# Minibinder design review: Halobacterial output domain-containing protein

The target is a Halobacterial output domain-containing protein from Halobacteria.

Target sequence: MNSLEPTADVDTADEQLSMAVVDLVARTSDTDPVELEPLYDAIDPDLLDSLPAEAGFTSLEFAYHGYIVTVTATGESVEVTLEDGGGSADESTDTRIDSSP

Starting binder sequence: MPPGYLELRKIGGNEWVSVEDINMIIFLRRLSPDSREFIITFRVITKNGKPVEIKITVIEKSFEELKRYFIRIRNKIRKLAQ

The two are predicted to dock like this:
Amino acid sequence: MNSLEPTADVDTADEQLSMAVVDLVARTSDTDPVELEPLYDAIDPDLLDSLPAEAGFTSLEFAYHGYIVTVTATGESVEVTLEDGGGSADESTDTRIDSSP
Amino acid sequence: MPPGYLELRKIGGNEWVSVEDINMIIFLRRLSPDSREFIITFRVITKNGKPVEIKITVIEKSFEELKRYFIRIRNKIRKLAQ
């Protein structure tokens, strides 16, 4: 049971999924949103905002700012979950700053 | 192959690949032998040289409909590549 993972439920009729992902990552990493890796370097925000409406969509996974972001259709909404991605791996610093420039 | 086409080469019992160009490789696999779900994995080298991986899971409708979704999503993801 993984109820302690950072999550957000998103009603895509009321808010953009791209904004919800950035907000969840910023809050989870205790980082100002302006300090985050630009979302468009990880995934097209328009794809992110439109994909859950595609017929047959079940889930999406991509790496962003050191996390594995998982977006899952939950029938009535979309759930966003973050896991430590380890993509920037143990660089032995105390911060989880991505390797972007 | 023409840019609007998707050519899938079977590389396993439940797995296929499409090599679009040097900057993008697409894998398709059935989530499990009994599942009607497919995982589409896009591995893309962005215009900044950064490797990214995007995975999308979809429920099978028909192989032809899956290919149409694949092509549409591919075009959106290709924008990350040079």
């Amino acid at each position: 049971m993984n109820s302690l993972e950072p999550t957000a439920d998103v009603d895509t009729a009321d808010e953009q999924l791209s904004m919800a992902v950035v907000d969840l990552v910023a809050r989870t990493s205790d980082t100002d949103p302006v300090e985050l890796e630009p979302l468009y370097d990880a995934i097209d925000p328009d794809l992110l905002d439109s994909l859950p409406a595609e017929a047959g969509f079940t889930s999406l996974e991509f790496a962003y700012h050191g996390y594995i972001v998982t977006v899952t259709a939950t029938g009535e909404s979309v759930e966003v979950t973050l896991e430590d991605g380890g993509g920037s791996a143990d660089e032995s610093t105390d911060t989880r700053i991505d390797s972007s420039p | 192959m023409p840019p609007g086409y998707l050519e899938l080469r079977k590389i396993g019992g439940n797995e296929w690949v499409s090599v679009e160009d040097i900057n993008m490789i697409i894998f398709l696999r059935r989530l499990s032998p009994d599942s009607r779900e497919f995982i589409i994995t896009f591995r893309v080298i962005t215009k900044n040289g950064k490797p990214v991986e995007i995975k999308i899971t979809v429920i099978e409708k028909s192989f032809e409909e899956l290919k149409r979704y694949f092509i549409r999503i591919r075009n959106k993801i290709r924008k990350l590549a040079q």

All structures and outcomes here come from computational prediction, not from measurement.

## 1. I73F

The binder's helix takes the mutation I73F, and predicted binding is much weaker. I73 rests against target L51, whereas the phenylalanine variant cannot be placed on the target with confidence. A rigid aromatic ring may be too bulky for this space between helices. The starting design remains the running best.

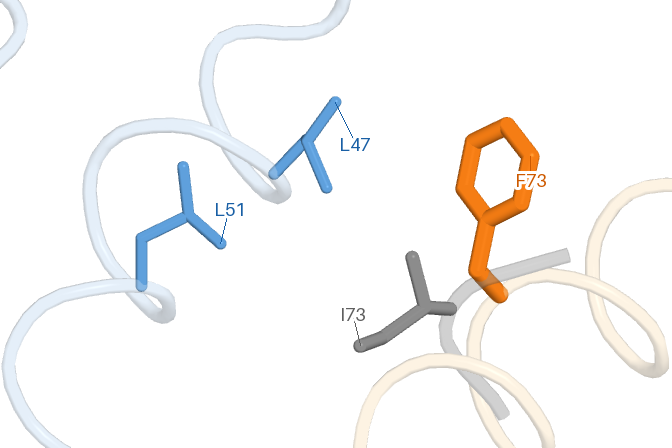
I73F beside target L47 and L51, with the old side chain in gray, the new one in orange and target residues in blue. Here and below, any dashes link polar atoms that lie close in one sampled model; the text counts only contacts that most of the models share.

## 2. I54V and I56E

With I54V and I56E, both in the binder's fifth strand, the design ranks far worse. Originally I54 touches target I43, and I56 sits among target L51, F57 and L60. The variant has no reliable pose. Putting a carboxylate into that hydrophobic patch is a likelier cause than trimming a methyl group at position 54, although the mutations are not tested separately. Both are dropped.

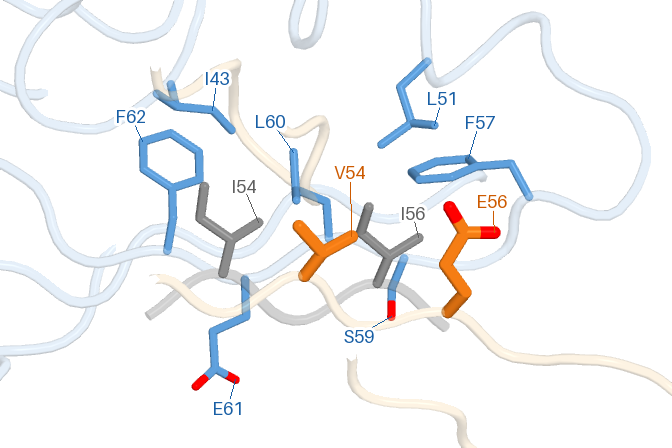
I56E and I54V laid onto the earlier pose, with target residues including I43, L51, F57 and L60.

## 3. N48K and F70L

Pairing N48K in a binder loop with F70L in the helix is predicted to stabilize the complex. N48 only grazes target D41, while the longer, positively charged lysine forms a salt bridge with it. Position 70 has no lasting target contact as either residue. The added charge near D41 plausibly explains the gain, but F70L could contribute indirectly.

Elsewhere, binder K55 loses its packing against target E61, and binder I73 loses target L51. Both mutations enter the running best.

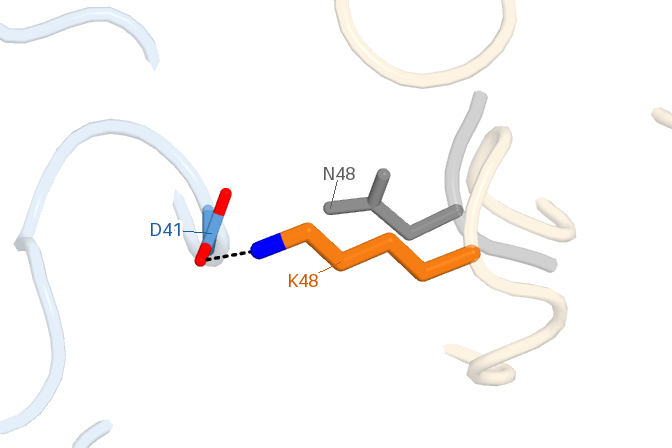
N48K next to target D41.

## 4. K48R and I73M

Predicted binding is essentially unchanged by K48R and I73M. Arginine preserves the loop's salt bridge to target D41. In the helix, I73 lies against target L47, whereas methionine reaches target L51 and E54; binder L80 also loses touch with target A42. A flexible chain may fit at position 73 where the phenylalanine ring does not. The running best keeps K48 and I73.

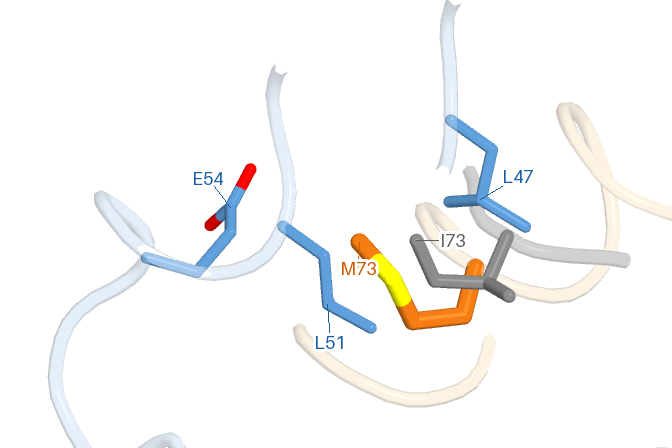
I73M with target L47, L51 and E54.

## 5. Y69K

On its own, the helix mutation Y69K is expected to help. Tyrosine leans on target L51 and E54, while lysine donates a hydrogen bond to the backbone of target A55. Binder I73 also regains its contact with target L51. A slender, positive side chain probably suits this acidic target loop better than a ring, and may leave room for the neighboring packing. K69 is carried forward.

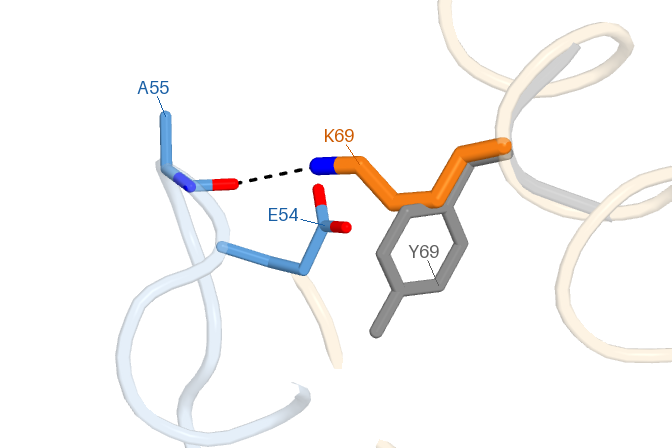
Y69K near target E54 and A55, with the old binder laid onto the new pose.

## 6. E37D and I56L

The design carrying E37D and I56L ranks level with the running best. Binder E37, in the fourth strand, brushes target T58, and the shorter aspartate makes no persistent contact. Binder position 56 trades target L51 and L60 for G56 and F57 as the binder adopts a different pose. Leucine may be tolerated because it is still hydrophobic, but the original fit is not reproduced. Neither mutation is kept.

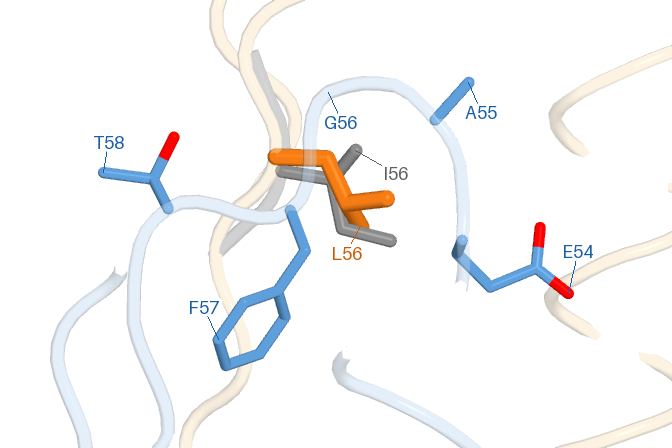
I56L with target E54 through T58, the old binder overlaid on the new pose.

## 7. I56R and L80F

Together, I56R and L80F are predicted to destabilize the complex severely. In the running best, I56 nestles against target L51 and L60, and L80, near the end of the helix, meets target D41 and A42. No dependable bound arrangement emerges for the variant. As in design 2, a charge in the hydrophobic patch is the likely problem, though the larger F80 may share the blame. The running best stands.

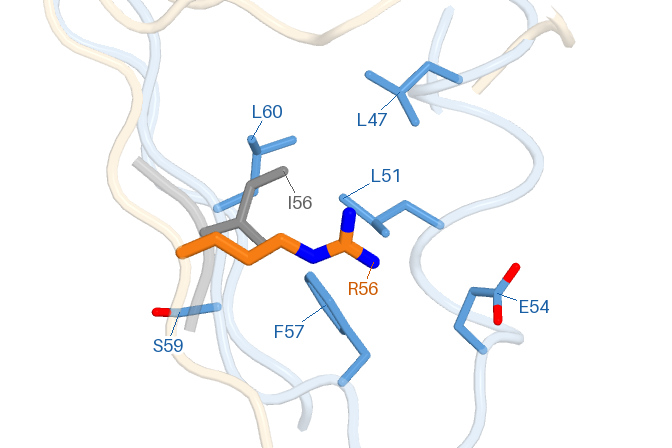
I56R laid onto the earlier pose, among target residues including L51, F57 and L60.

## 8. K55R

K55R, in the fifth strand, makes no appreciable difference to predicted binding. Both residues hydrogen-bond to target E61 through the backbone, and arginine adds a salt bridge to it. That extra interaction brings no evident benefit, perhaps because pairing the charges only repays the cost of removing their water. K55 stays.

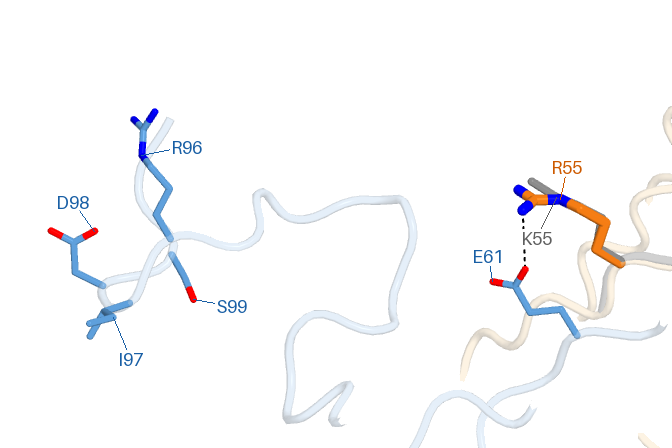
K55R with target E61 and R96 through S99.

## 9. K55Q and K79L

Combining K55Q in the strand with K79L in the helix is expected to neither help nor hurt. Leucine gives up the salt bridge from K79 to target D44. The pose also changes: where K55 pairs with the backbone of target E61, Q55 pairs with target T58 and S59 and lies against T58. This suggests a shifted strand register that serves about as well. Neither mutation is retained.

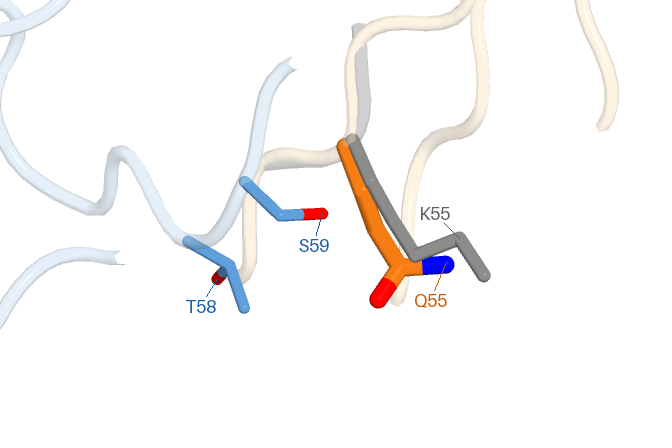
K55Q beside target T58 and S59, with the old binder superimposed on the new pose.

## 10. E37W

With E37W in the binder's fourth strand, the ranking hardly moves. The glutamate has only a marginal contact with target T58, and tryptophan finds no stable partner despite its size. The binder sits differently, for reasons these contacts do not explain. The running best keeps its glutamate.

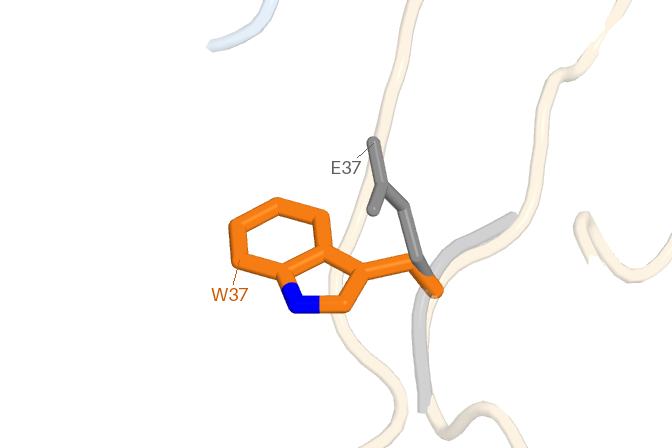
E37W with the old binder laid onto the new pose and no target residue near enough to draw.

## 11. K48H and L80V

Predicted binding is weaker after K48H and L80V. Histidine, shorter than lysine and mostly neutral, reduces the salt bridge with target D41 to a glancing touch. Valine contacts target D44 in place of the D41 and A42 reached by leucine. Binder K79 loses its salt bridge to target D44, while binder K69 gains one to target E54.

Poorer charge pairing around target D41 and D44 could account for the decline, but either mutation may be responsible. Both are discarded.

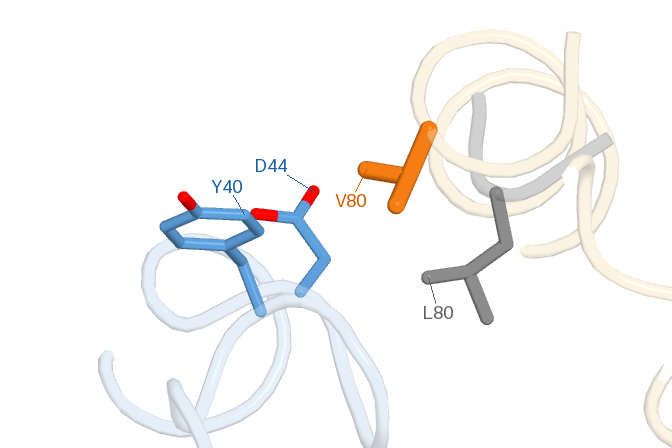
L80V near target Y40 and D44, with the old binder overlaid on the new pose.

## 12. R43F and K55M

The strand mutations R43F and K55M leave the design on a par with the running best. Binder position 43 makes no sustained target contact before or after. In a changed pose, M55 exchanges backbone pairing with target E61 for pairing with T58 and S59, and rests against T58. The resemblance to design 9 hints that side chain 55 influences strand register, although each design has a second mutation. The running best is unchanged.

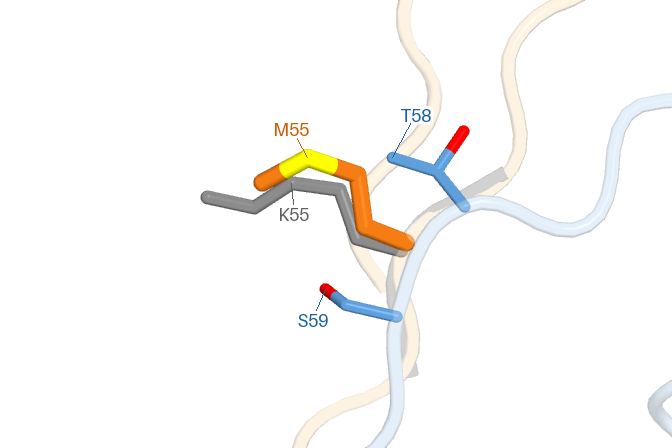
K55M with target T58 and S59, the old binder laid onto the new pose.

## 13. G13P and V58L

Introducing G13P in a loop and V58L in the fifth strand makes predicted binding stronger. V58 only skims target G56, F57 and T58, whereas the longer leucine settles against F57. Position 13 has no consistent target contact in either form. Better hydrophobic coverage of F57 is the most direct explanation, but proline might also stiffen its loop, and the effects cannot be separated.

Binder K50 also recovers the salt bridge to target E37 seen in the starting design. Both mutations join the running best.

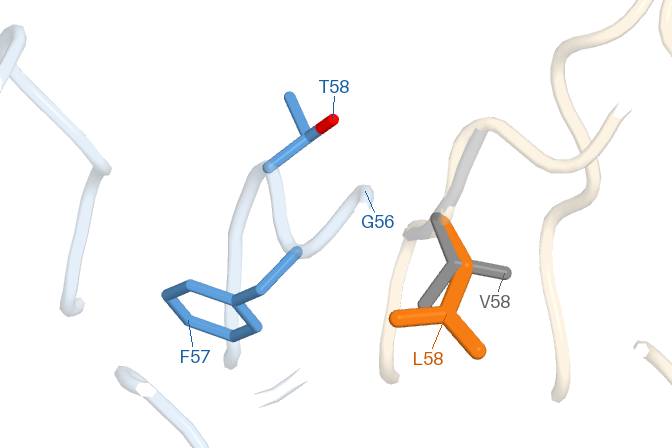
V58L alongside target G56, F57 and T58.

## 14. I54Y and K55F

Placing I54Y and K55F side by side in the fifth strand is expected to hurt. I54 contacts target I43; tyrosine spreads across target A42, I43 and F62 and hydrogen-bonds to the A42 backbone. F55 keeps the backbone pairing with target E61 and adds packing there. However, binder L80 loses target D41 and A42, so the rings may win local contacts at the expense of the helix's fit. Neither is adopted.

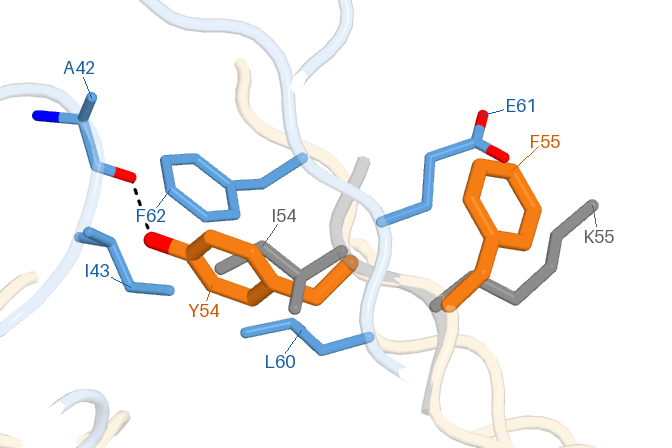
I54Y and K55F with target A42, I43, L60, E61 and F62.

## 15. K55Y and L80Y

The design with K55Y and L80Y ranks worse. Y55 retains the backbone bond to target E61 and also leans against that residue. L80 touches target D41, A42 and I43, while Y80 contacts target Y40, I43 and D44 and hydrogen-bonds to the backbones of Y40 and I43.

Meanwhile, binder I56 loses target L60, binder I73 loses target L47, and binder K76 loses its hydrogen bond to target S50. The added bulk appears to loosen the center of the interface, though neither tyrosine is tested alone. The running best is retained.

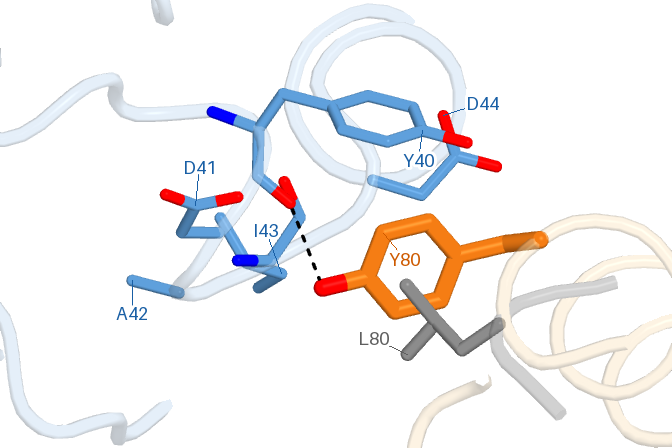
L80Y with target Y40 through D44, the old binder superimposed on the new pose.

## 16. K48R and I59Q

K48R in the loop and I59Q in the fifth strand have little net effect on the predicted stability of the complex. Arginine makes only light contact with target D41 here, in place of lysine's salt bridge, so a nearby positive charge may be enough. Glutamine preserves the main-chain hydrogen bond to target G56, which needs no particular side chain. Neither mutation is carried forward.

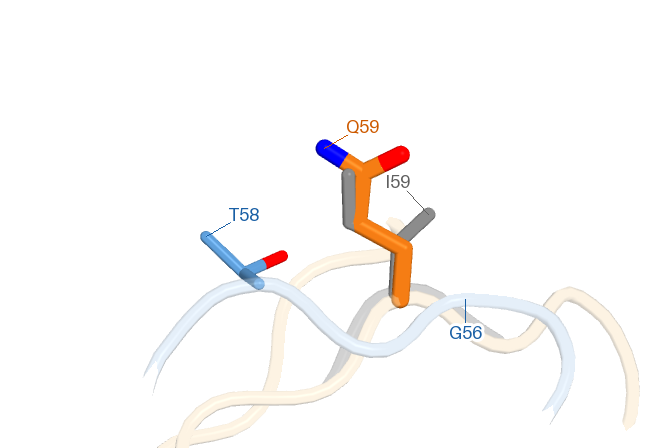
I59Q beside target G56 and T58.

## The overall best design

Design 13 is the best of the series. It carries G13P, N48K, V58L, Y69K and F70L, ranks far better than the start, and has a confidently predicted interface.

Final binder sequence: MPPGYLELRKIGPNEWVSVEDINMIIFLRRLSPDSREFIITFRVITKKGKPVEIKITLIEKSFEELKRKLIRIRNKIRKLAQ

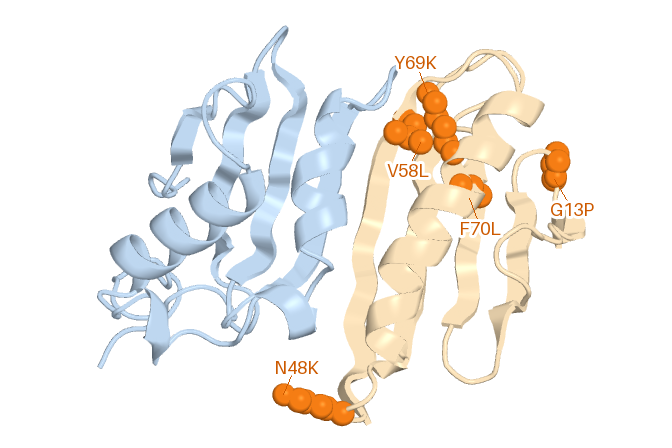
The final complex, with the target in pale blue, the binder in pale orange and side chains that differ from the start as orange spheres.

## What this target wants from a binder

The predictions favor a binder strand paired with the target's own, with a helix packed alongside. Binder positions 55, 57 and 59 supply backbone bonds to target E61, S59, T58 and G56. Hydrophobic side chains alternate with them: binder I54 meets target I43, I56 meets L51 and L60, and L58 meets F57. From the binder helix, aliphatic I73 and I77 cover target L47, with I73 also reaching L51, while L80 fits against target D41 through I43.

Around this core, the favored side chains are positive. Binder K48, K50, R72 and K79 pair with target D41, E37, E54 and D44, respectively. Binder K76 hydrogen-bonds to target S50, and binder K69 to the target A55 backbone. Y69K is the only predicted gain traced to a single mutation.

The predictions argue most strongly against a ring at binder position 73 and a charge of either sign at 56, though the latter is seen only in paired mutations. Designs with aromatics at 54, 55 or 80, or with H48 and V80 together, also rank worse. Binder position 37 tolerates change, as does 55 among the nonaromatic residues tried, but the pose often shifts. Overall, the predictions favor keeping the aliphatic core and strand pairing intact over adding contacts through bulk.